# Side-chain changes in a minibinder against a bacterial toxin-antitoxin repressor

Target sequence: MNWTIKITNKAAKQVDKLPKSAKATLLLLLRDIERNGPSTSGSWKNYGKLKGMIGDKRHCHLMKGKPTYVCCWEVIDKQVKLIEVYYVGTHEKAPY

Starting binder sequence: MTLKDLLKKILDQMDSTQIKEFKKELDKANKKIDKKSNSKSASKLISKIFADYISFIKEKLDNQ

The predicted pose of the binder on its target:
Amino acid sequence: MNWTIKITNKAAKQVDKLPKSAKATLLLLLRDIERNGPSTSGSWKNYGKLKGMIGDKRHCHLMKGKPTYVCCWEVIDKQVKLIEVYYVGTHEKAPY
Amino acid sequence: MTLKDLLKKILDQMDSTQIKEFKKELDKANKKIDKKSNSKSASKLISKIFADYISFIKEKLDNQ
Repeated sequence: MNWTIKITNKAAKQVDKLPKSAKATLLLLLRDIERNGPSTSGSWKNYGKLKGMIGDKRHCHLMKGKPTYVCCWEVIDKQVKLIEVYYVGTHEKAPY
Repeated sequence: MTLKDLLKKILDQMDSTQIKEFKKELDKANKKIDKKSNSKSASKLISKIFADYISFIKEKLDNQ
């Protein structure tokens, strides 16, 4: 069964500001997570868990460049397979 | 919002020319992911992600 992805209103507004290449990568990333789960280490650049944070928070880079764009998500509940995307934006302003 | 809602939001902000360009960006991104690893899984993502929206996009383009 697929994972359920929820995107916060803040993150959805942040997506509007992405360049097209980052938007495309984001959609592929989120579909991959939806089908295969939140552990995407082999396919996605700089995937990792965010240490020192409350909750199971993870990230990866959407594209490198100036600026570098990243996506952050939290695994809310593994039993019901629920993930929340809470940040989509520059690496510089990422909440970690 | 859901992933389906996000896809709709992105496409609704685009005209037909921009949608054609965005399909090319998706193909580029998919090929880049395939090249690195897990290529079998990644190449199926485009057909699954856009199954409903490929039909919608084609209908919009045909009606111009």

The target was a bacterial cytotoxic translational repressor of a toxin-antitoxin stability system, and the binder had 64 residues forming three helices. The site centred on a hydrophobic helical surface made of target Val15, Ala24, Leu27 and Leu28, bordered by charged target residues including Asp16, Lys20 and Arg31. A target strand carrying Ile7 and a target loop carrying Trp44 flanked this surface.

All structures and outcomes came from computational prediction, with nothing measured in a laboratory. Each variant was made from the best design so far and compared with it. Residues below belong to the binder unless assigned to the target.

## Variant 1: Gln18Arg and Glu21Ser

Gln18Arg and Glu21Ser, both in helix 2, left the modelled interaction about the same. Gln18 had only grazed target Lys20, and arginine found no steady partner. Ser21 replaced a salt bridge to that lysine with a hydrogen bond, suggesting that a neutral polar contact could suffice there. Neither change was kept.

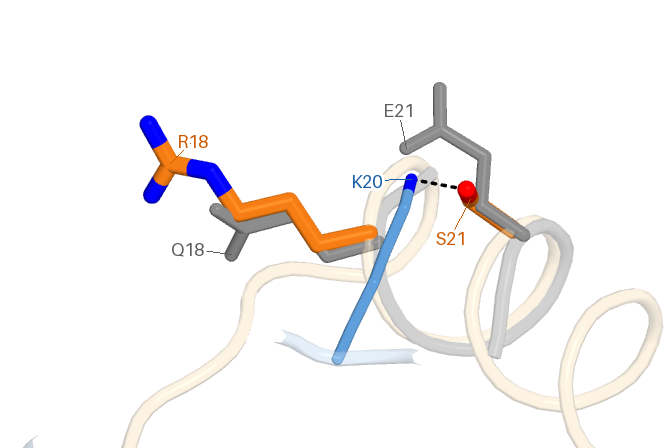
Glu21Ser and Gln18Arg near target Lys20, with old side chains in gray, new ones in orange and target residues in blue. These views use one predicted model apiece and draw its polar contacts as dashes; the discussion ignores those that don't recur across predictions.

## Variant 2: Lys9Arg and Met14Phe

Lys9Arg in helix 1 and Met14Phe in the following loop gave a better predicted binder. Arg9 preserved the salt bridge to target Asp16 and added packing against target Ala12. Met14 had lacked a steady contact, whereas Phe14 lay against target Lys20, whose long hydrocarbon stem can suit an aromatic ring. Elsewhere, Ile10 reached target Lys23, Ile49 reached target Asp32, and Asp52 formed a salt bridge with target Arg31. Either change could have driven the gain, and both were carried forward.

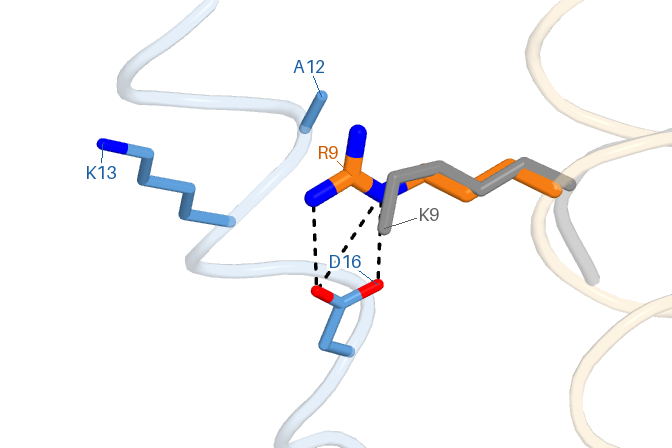
Lys9Arg beside target Ala12, Lys13 and Asp16.

## Variant 3: Glu21Tyr and Phe50Ile

With Glu21Tyr and Phe50Ile, the design underperformed in silico. Tyr21 still met target Lys20 but could not pair with its charge, while position 50 in helix 3 stayed against target Leu28. The lost salt bridge or the smaller side chain at position 50 may have been responsible. Both changes were dropped.

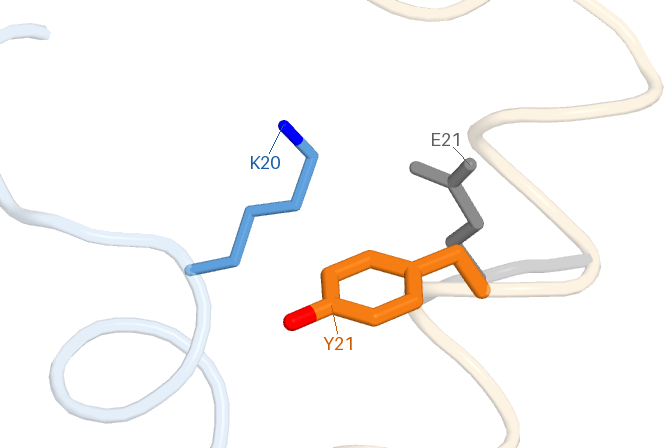
Glu21Tyr beside target Lys20.

## Variant 4: Ile33Ala and Phe50Lys

Ile33Ala and Phe50Lys weakened the modelled interaction and were not kept. Ile33 in helix 2 had spanned target Leu28 and Trp44, but alanine reached only the tryptophan. Lys50 merely brushed target Leu28, where phenylalanine had packed. Both changes thus took hydrophobic cover from the same leucine, a plausible cause of the decline.

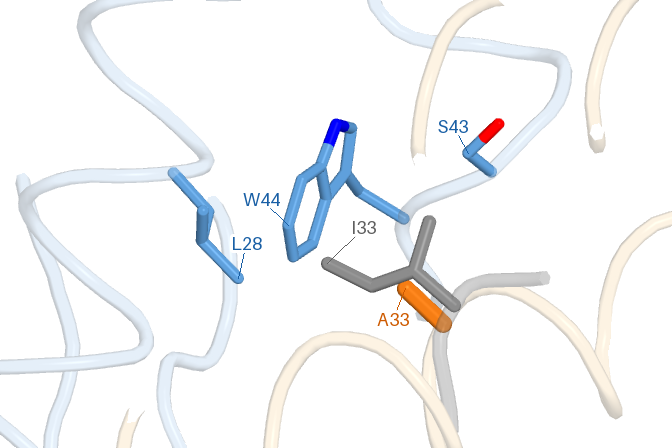
Ile33Ala with target Leu28, Ser43 and Trp44.

## Variant 5: Arg9Ser and Tyr53Trp

Arg9Ser with Tyr53Trp produced a much poorer predicted binder, which was discarded. The short serine lost both the salt bridge to target Asp16 and the contact with target Ala12. Tyr53 in helix 3 had hydrogen-bonded to the backbone of target Leu27 while resting against target Leu27, Leu28 and Arg31. Tryptophan gave up that bond and the target Leu28 contact, so each change removed a polar anchor.

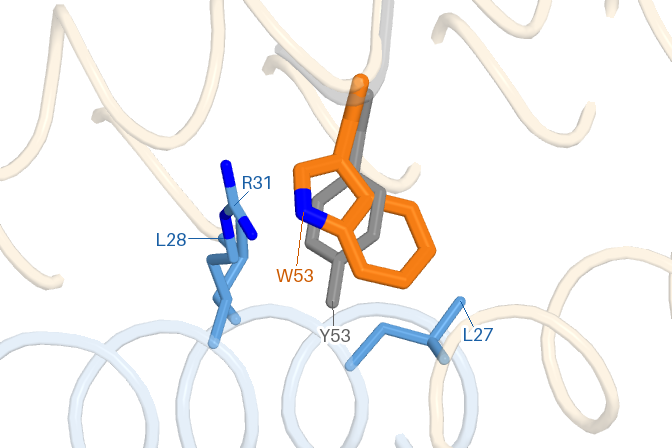
Tyr53Trp with target Leu27, Leu28 and Arg31.

## Variant 6: Ile46Met and Asp52Glu

After Ile46Met and Asp52Glu, both in helix 3, the modelled interaction became much stronger. Ile46 had only skimmed target Ser43, whereas the longer, flexible methionine settled against target Leu28, Asp32, Ser43 and Trp44. Glu52 retained the salt bridges that aspartate had made to target Arg31 and Arg35, though not its packing against the former. The contacts pointed to methionine filling available space, but the two changes were not tested separately. Both were carried forward.

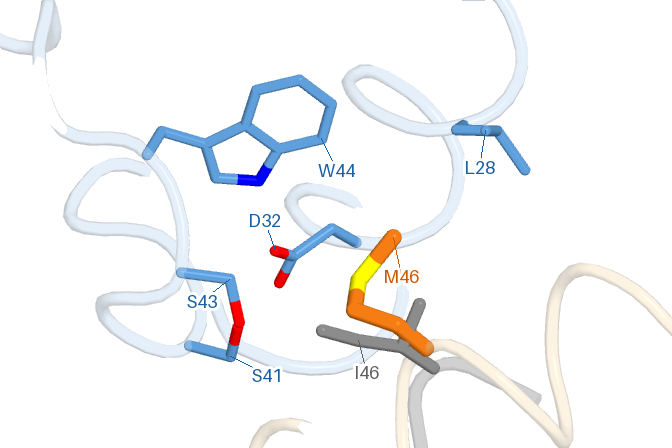
Ile46Met among target Leu28, Asp32, Ser41, Ser43 and Trp44.

## Variant 7: Met46Trp and Tyr53Val

The variant carrying Met46Trp and Tyr53Val underperformed by a wide margin in silico and was set aside. Trp46 kept the methionine's contacts except target Ser43. Val53, short and without a hydroxyl, held none of the tyrosine's contacts, which was probably the greater loss. Ile49 also parted from target Arg35.

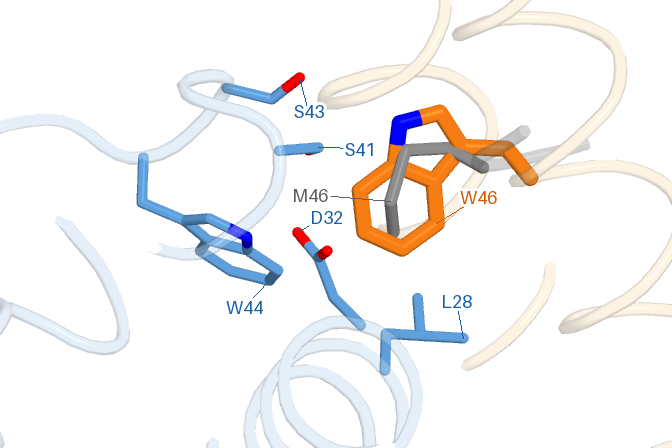
Met46Trp among target Leu28, Asp32, Ser41, Ser43 and Trp44.

## Variant 8: Thr2Ser and Lys36Arg

Thr2Ser near the N terminus and Lys36Arg in helix 2 made a much poorer predicted binder and were dropped. Position 2 touched the target strand only lightly with either residue. Arg36 stayed against target Lys45 and no longer sat close to the like charge of target Lys64. Met46 lost target Ser43, but these small shifts did not explain so large a decline.

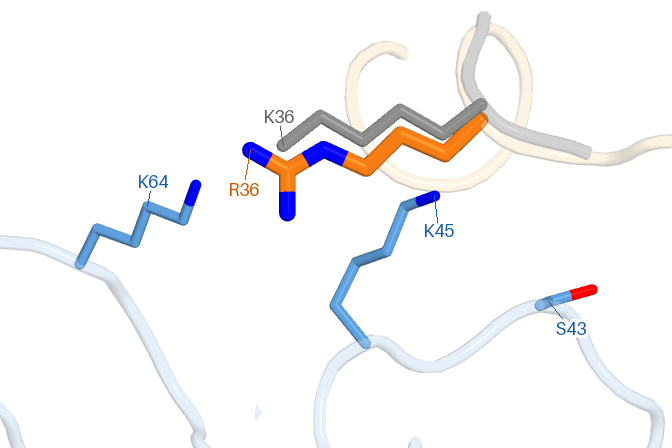
Lys36Arg near target Ser43, Lys45 and Lys64.

## Variant 9: Phe50Lys and Tyr53Phe

Combining Phe50Lys with Tyr53Phe greatly weakened the modelled interaction. Phe53 preserved the ring's packing but lacked the hydroxyl to bond with the backbone of target Leu27. Position 50 made only glancing contact with target Leu28 before and after, and Met46 lost target Ser43. The missing hydrogen bond was a likely contributor, although the new charge at position 50 could also have mattered. Neither change was retained.

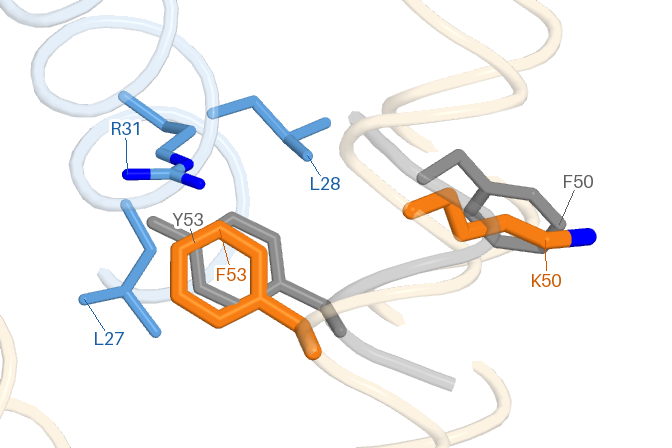
Tyr53Phe and Phe50Lys with target Leu27, Leu28 and Arg31.

## Variant 10: Leu3Ile and Ile33Val

Leu3Ile in helix 1, together with Ile33Val, markedly underperformed in silico, and the pair was rejected. Ile3 kept target Leu30, Arg31 and Glu34 and added target Ile5, while the shorter Val33 lost target Leu28. Met46 also lost target Ser43, and Ile49 lost target Leu28 and Asp32. These conservative changes appeared to loosen the central packing.

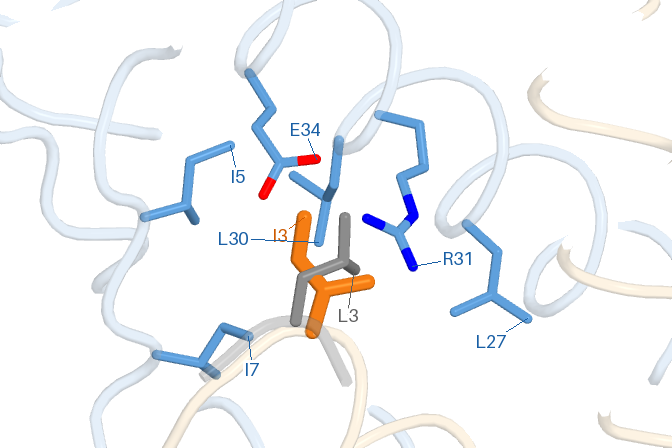
Leu3Ile among target Ile5, Ile7, Leu27, Leu30, Arg31 and Glu34.

## Variant 11: Thr2Ser and Ile33Val

Pairing Thr2Ser with Ile33Val gave a far poorer predicted binder, which was not kept. Ser2 remained marginal to the interface, and Val33 again held target Trp44 without reaching target Leu28. Leu7 lost target Leu27, and Met46 lost target Ser43. The result fitted a need for isoleucine's reach at position 33, though Thr2Ser had also appeared in an earlier large decline.

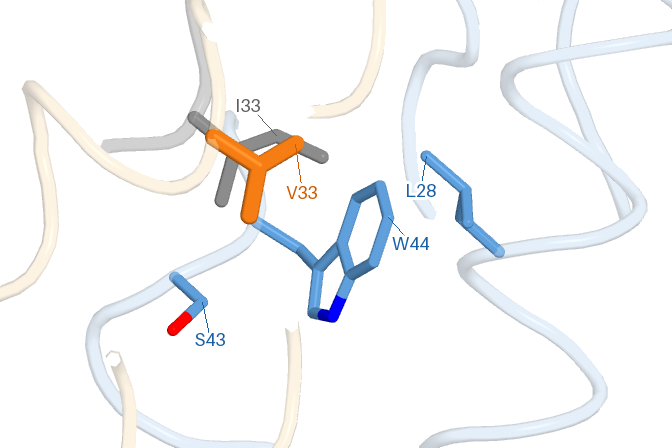
Ile33Val with target Leu28, Ser43 and Trp44.

## Variant 12: Leu3Ile and Tyr53Phe

With Leu3Ile and Tyr53Phe, the modelled interaction became much weaker. Ile3 gained target Ile5 but this time lost target Arg31, and Phe53 again lacked the backbone hydrogen bond. Although Leu6 gained target Leu27, both Met46 and Ile49 lost target Leu28, suggesting that helix 3 sat less snugly. The changes were discarded.

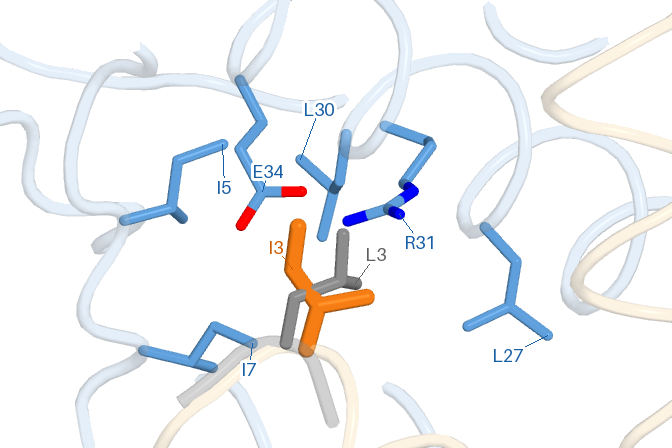
Leu3Ile with target Ile5, Ile7, Leu27, Leu30, Arg31 and Glu34.

## Variant 13: Ala42Leu and Glu52Ala

Ala42Leu and Glu52Ala in helix 3 underperformed heavily in silico and were dropped. Leu42, despite its added bulk, only brushed target Asn36 and Ser43. Ala52 gave up the salt bridges to target Arg31 and Arg35, and Met46 and Ile49 each lost some packing. Leaving those arginines without the glutamate's negative charge seemed the likelier cause.

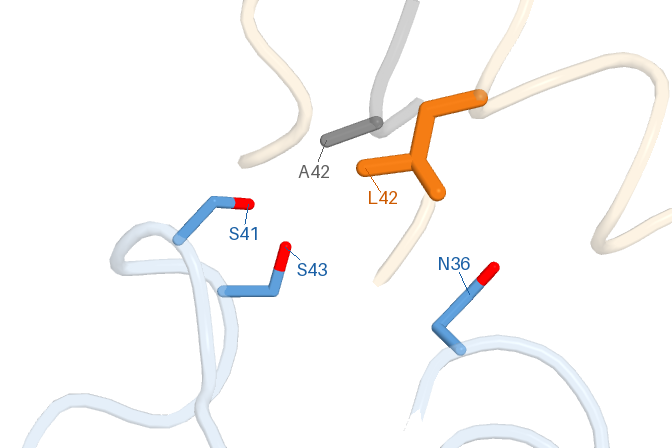
Ala42Leu near target Asn36, Ser41 and Ser43.

## Variant 14: Asn30Ala and Tyr53Phe

Asn30Ala in helix 2 and Tyr53Phe yielded a much poorer predicted binder and were not retained. Position 30 scarcely met target Leu28 in either form. Phe53 once more kept its packing without the bond to target Leu27, and Met46 lost target Serrespectively43. Large declines with three different partner changes implicated the tyrosine hydroxyl, though none isolated it.

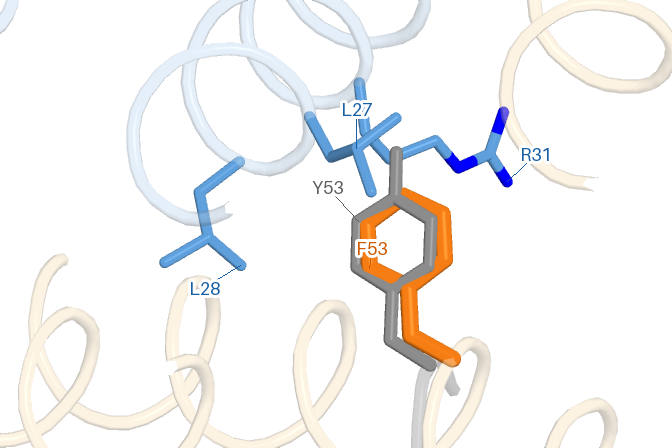
Tyr53Phe with target Leu27, Leu28 and Arg31.

## Variant 15: Arg9Lys and Leu26Ala

Arg9Lys and Leu26Ala sharply weakened the modelled interaction and were rejected. Lys9 kept the salt bridge to target Asp16 but lost target Ala12, while Ala26 in helix 2 kept target Leu28 but lost target Ala24. Leu6, Phe14 and Phe50 gained contacts, yet Phe22 and Glu25 lost target Lys20 and Ile33 lost target Leu28. Helix 2 may have shifted without the leucine's bulk.

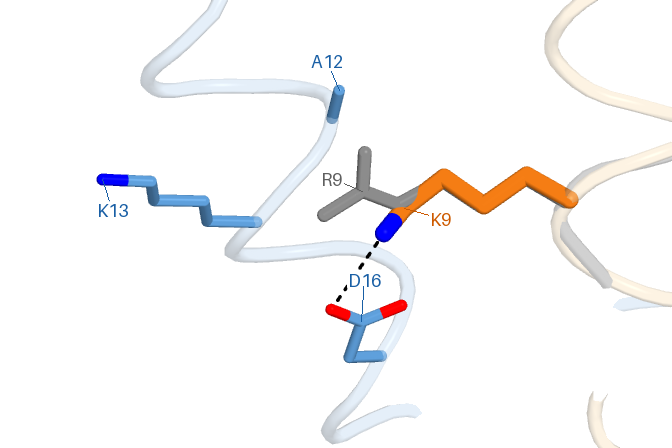
Arg9Lys beside target Ala12, Lys13 and Asp16.

## Variant 16: Leu3Trp and Ile49Trp

Introducing Leu3Trp and Ile49Trp made a far poorer predicted binder, which was set aside. Trp3 lost target Leu30 and Glu34, and Trp49 in helix 3 lost target Leu28. The backbone hydrogen bond from Met1 to target Ile7 also disappeared, as did the salt bridge from Glu52 to target Arg35. The large rings probably crowded spaces suited to smaller aliphatic side chains.

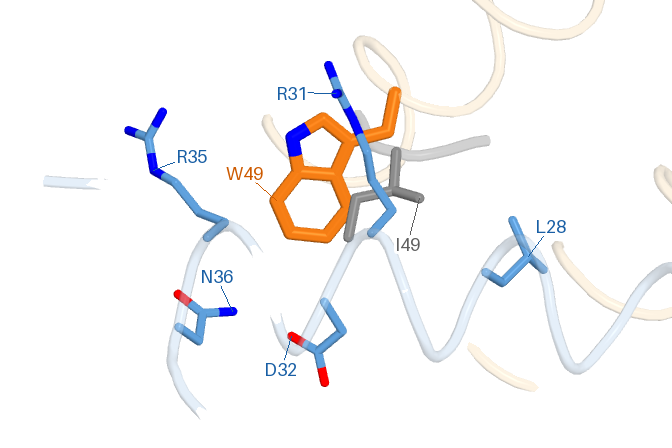
Ile49Trp among target Leu28, Arg31, Asp32, Arg35 and Asn36.

## Variant 17: Glu21Tyr and Tyr53Lys

The design with Glu21Tyr and Tyr53Lys greatly underperformed in silico and was not kept. Tyr21 again traded the salt bridge to target Lys20 for packing, and Glu25 lost contact with that lysine. Lys53 retained both the backbone hydrogen bond and the tyrosine's packing partners, so that bond alone did not secure the outcome. A positive charge beside target Arg31 may have been unfavorable, as may the new approach of Lys36 to target Lys45.

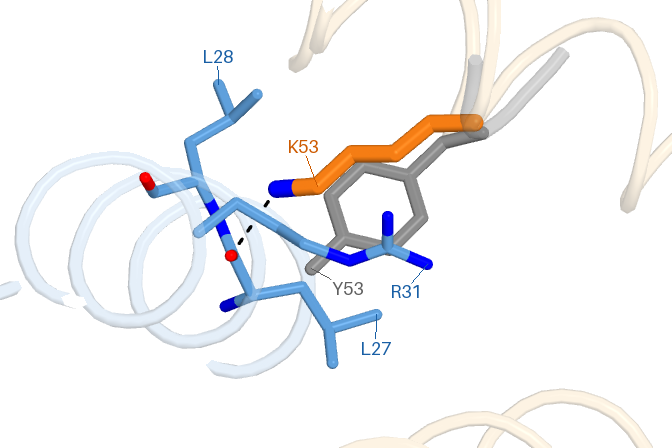
Tyr53Lys with target Leu27, Leu28 and Arg31.

## Variant 18: Arg9Met and Phe22Tyr

Arg9Met and Phe22Tyr resulted in a much poorer predicted binder and were discarded. The binder could not be placed reliably on the target, so its new contacts were unknown. Methionine could not have preserved the salt bridge to target Asp16. Phe22 in helix 2 had nestled among target Lys20, Lys23, Ala24 and Leu27, where an added hydroxyl might have been hard to accommodate.

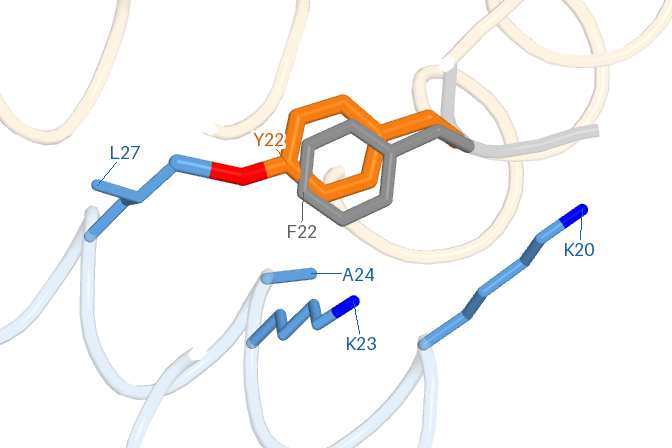
Phe22Tyr with target Lys20, Lys23, Ala24 and Leu27.

## The final design and what the predictions favored

The best design overall was variant 6, which carried Lys9Arg, Met14Phe, Ile46Met and Asp52Glu. It far outperformed the starting design in silico, and its interface was predicted with confidence.

Final binder sequence: MTLKDLLKRILDQFDSTQIKEFKKELDKANKKIDKKSNSKSASKLMSKIFAEYISFIKEKLDNQ

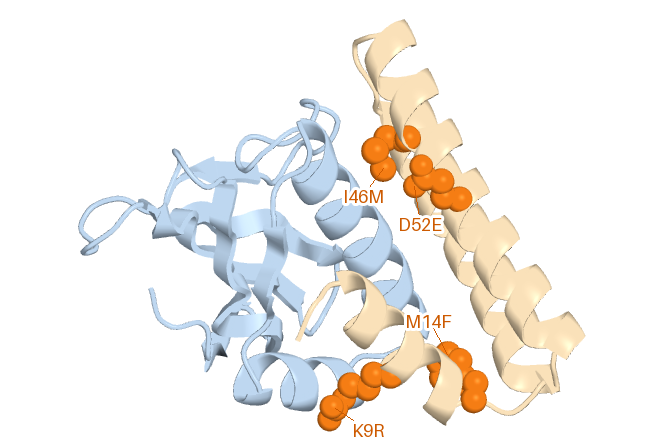
The final complex, with the target in pale blue, the binder in pale orange and side chains that differ from the start as orange spheres.

The predictions favored closely fitted hydrophobic cover over the target's helical surface, supplied by aliphatic Leu3, Leu6, Ile10, Leu26, Ile33 and Ile49, aromatic Phe14 and Phe22, and a flexible Met46 reaching the target loop. Tyrosine suited position 53, where it combined ring packing with a hydrogen bond to the backbone of target Leu27. Around this core, the favored design matched the target's charges, with Arg9 opposite target Asp16 and Glu52 opposite target Arg31 and Arg35. Glutamate, or apparently serine, at position 21 gave target Lys20 a polar partner.

Because changes came in pairs, individual preferences remained inferences. The predictions argued against shortening positions 9, 26 or 33, removing the acid at 52 or replacing Tyr53. They also disfavored tryptophan at 3, 46 or 49, tyrosine at 21 or 22, and lysine at 50. Even conservative changes accompanied large predicted losses, often when packing around target Leu28 was reduced.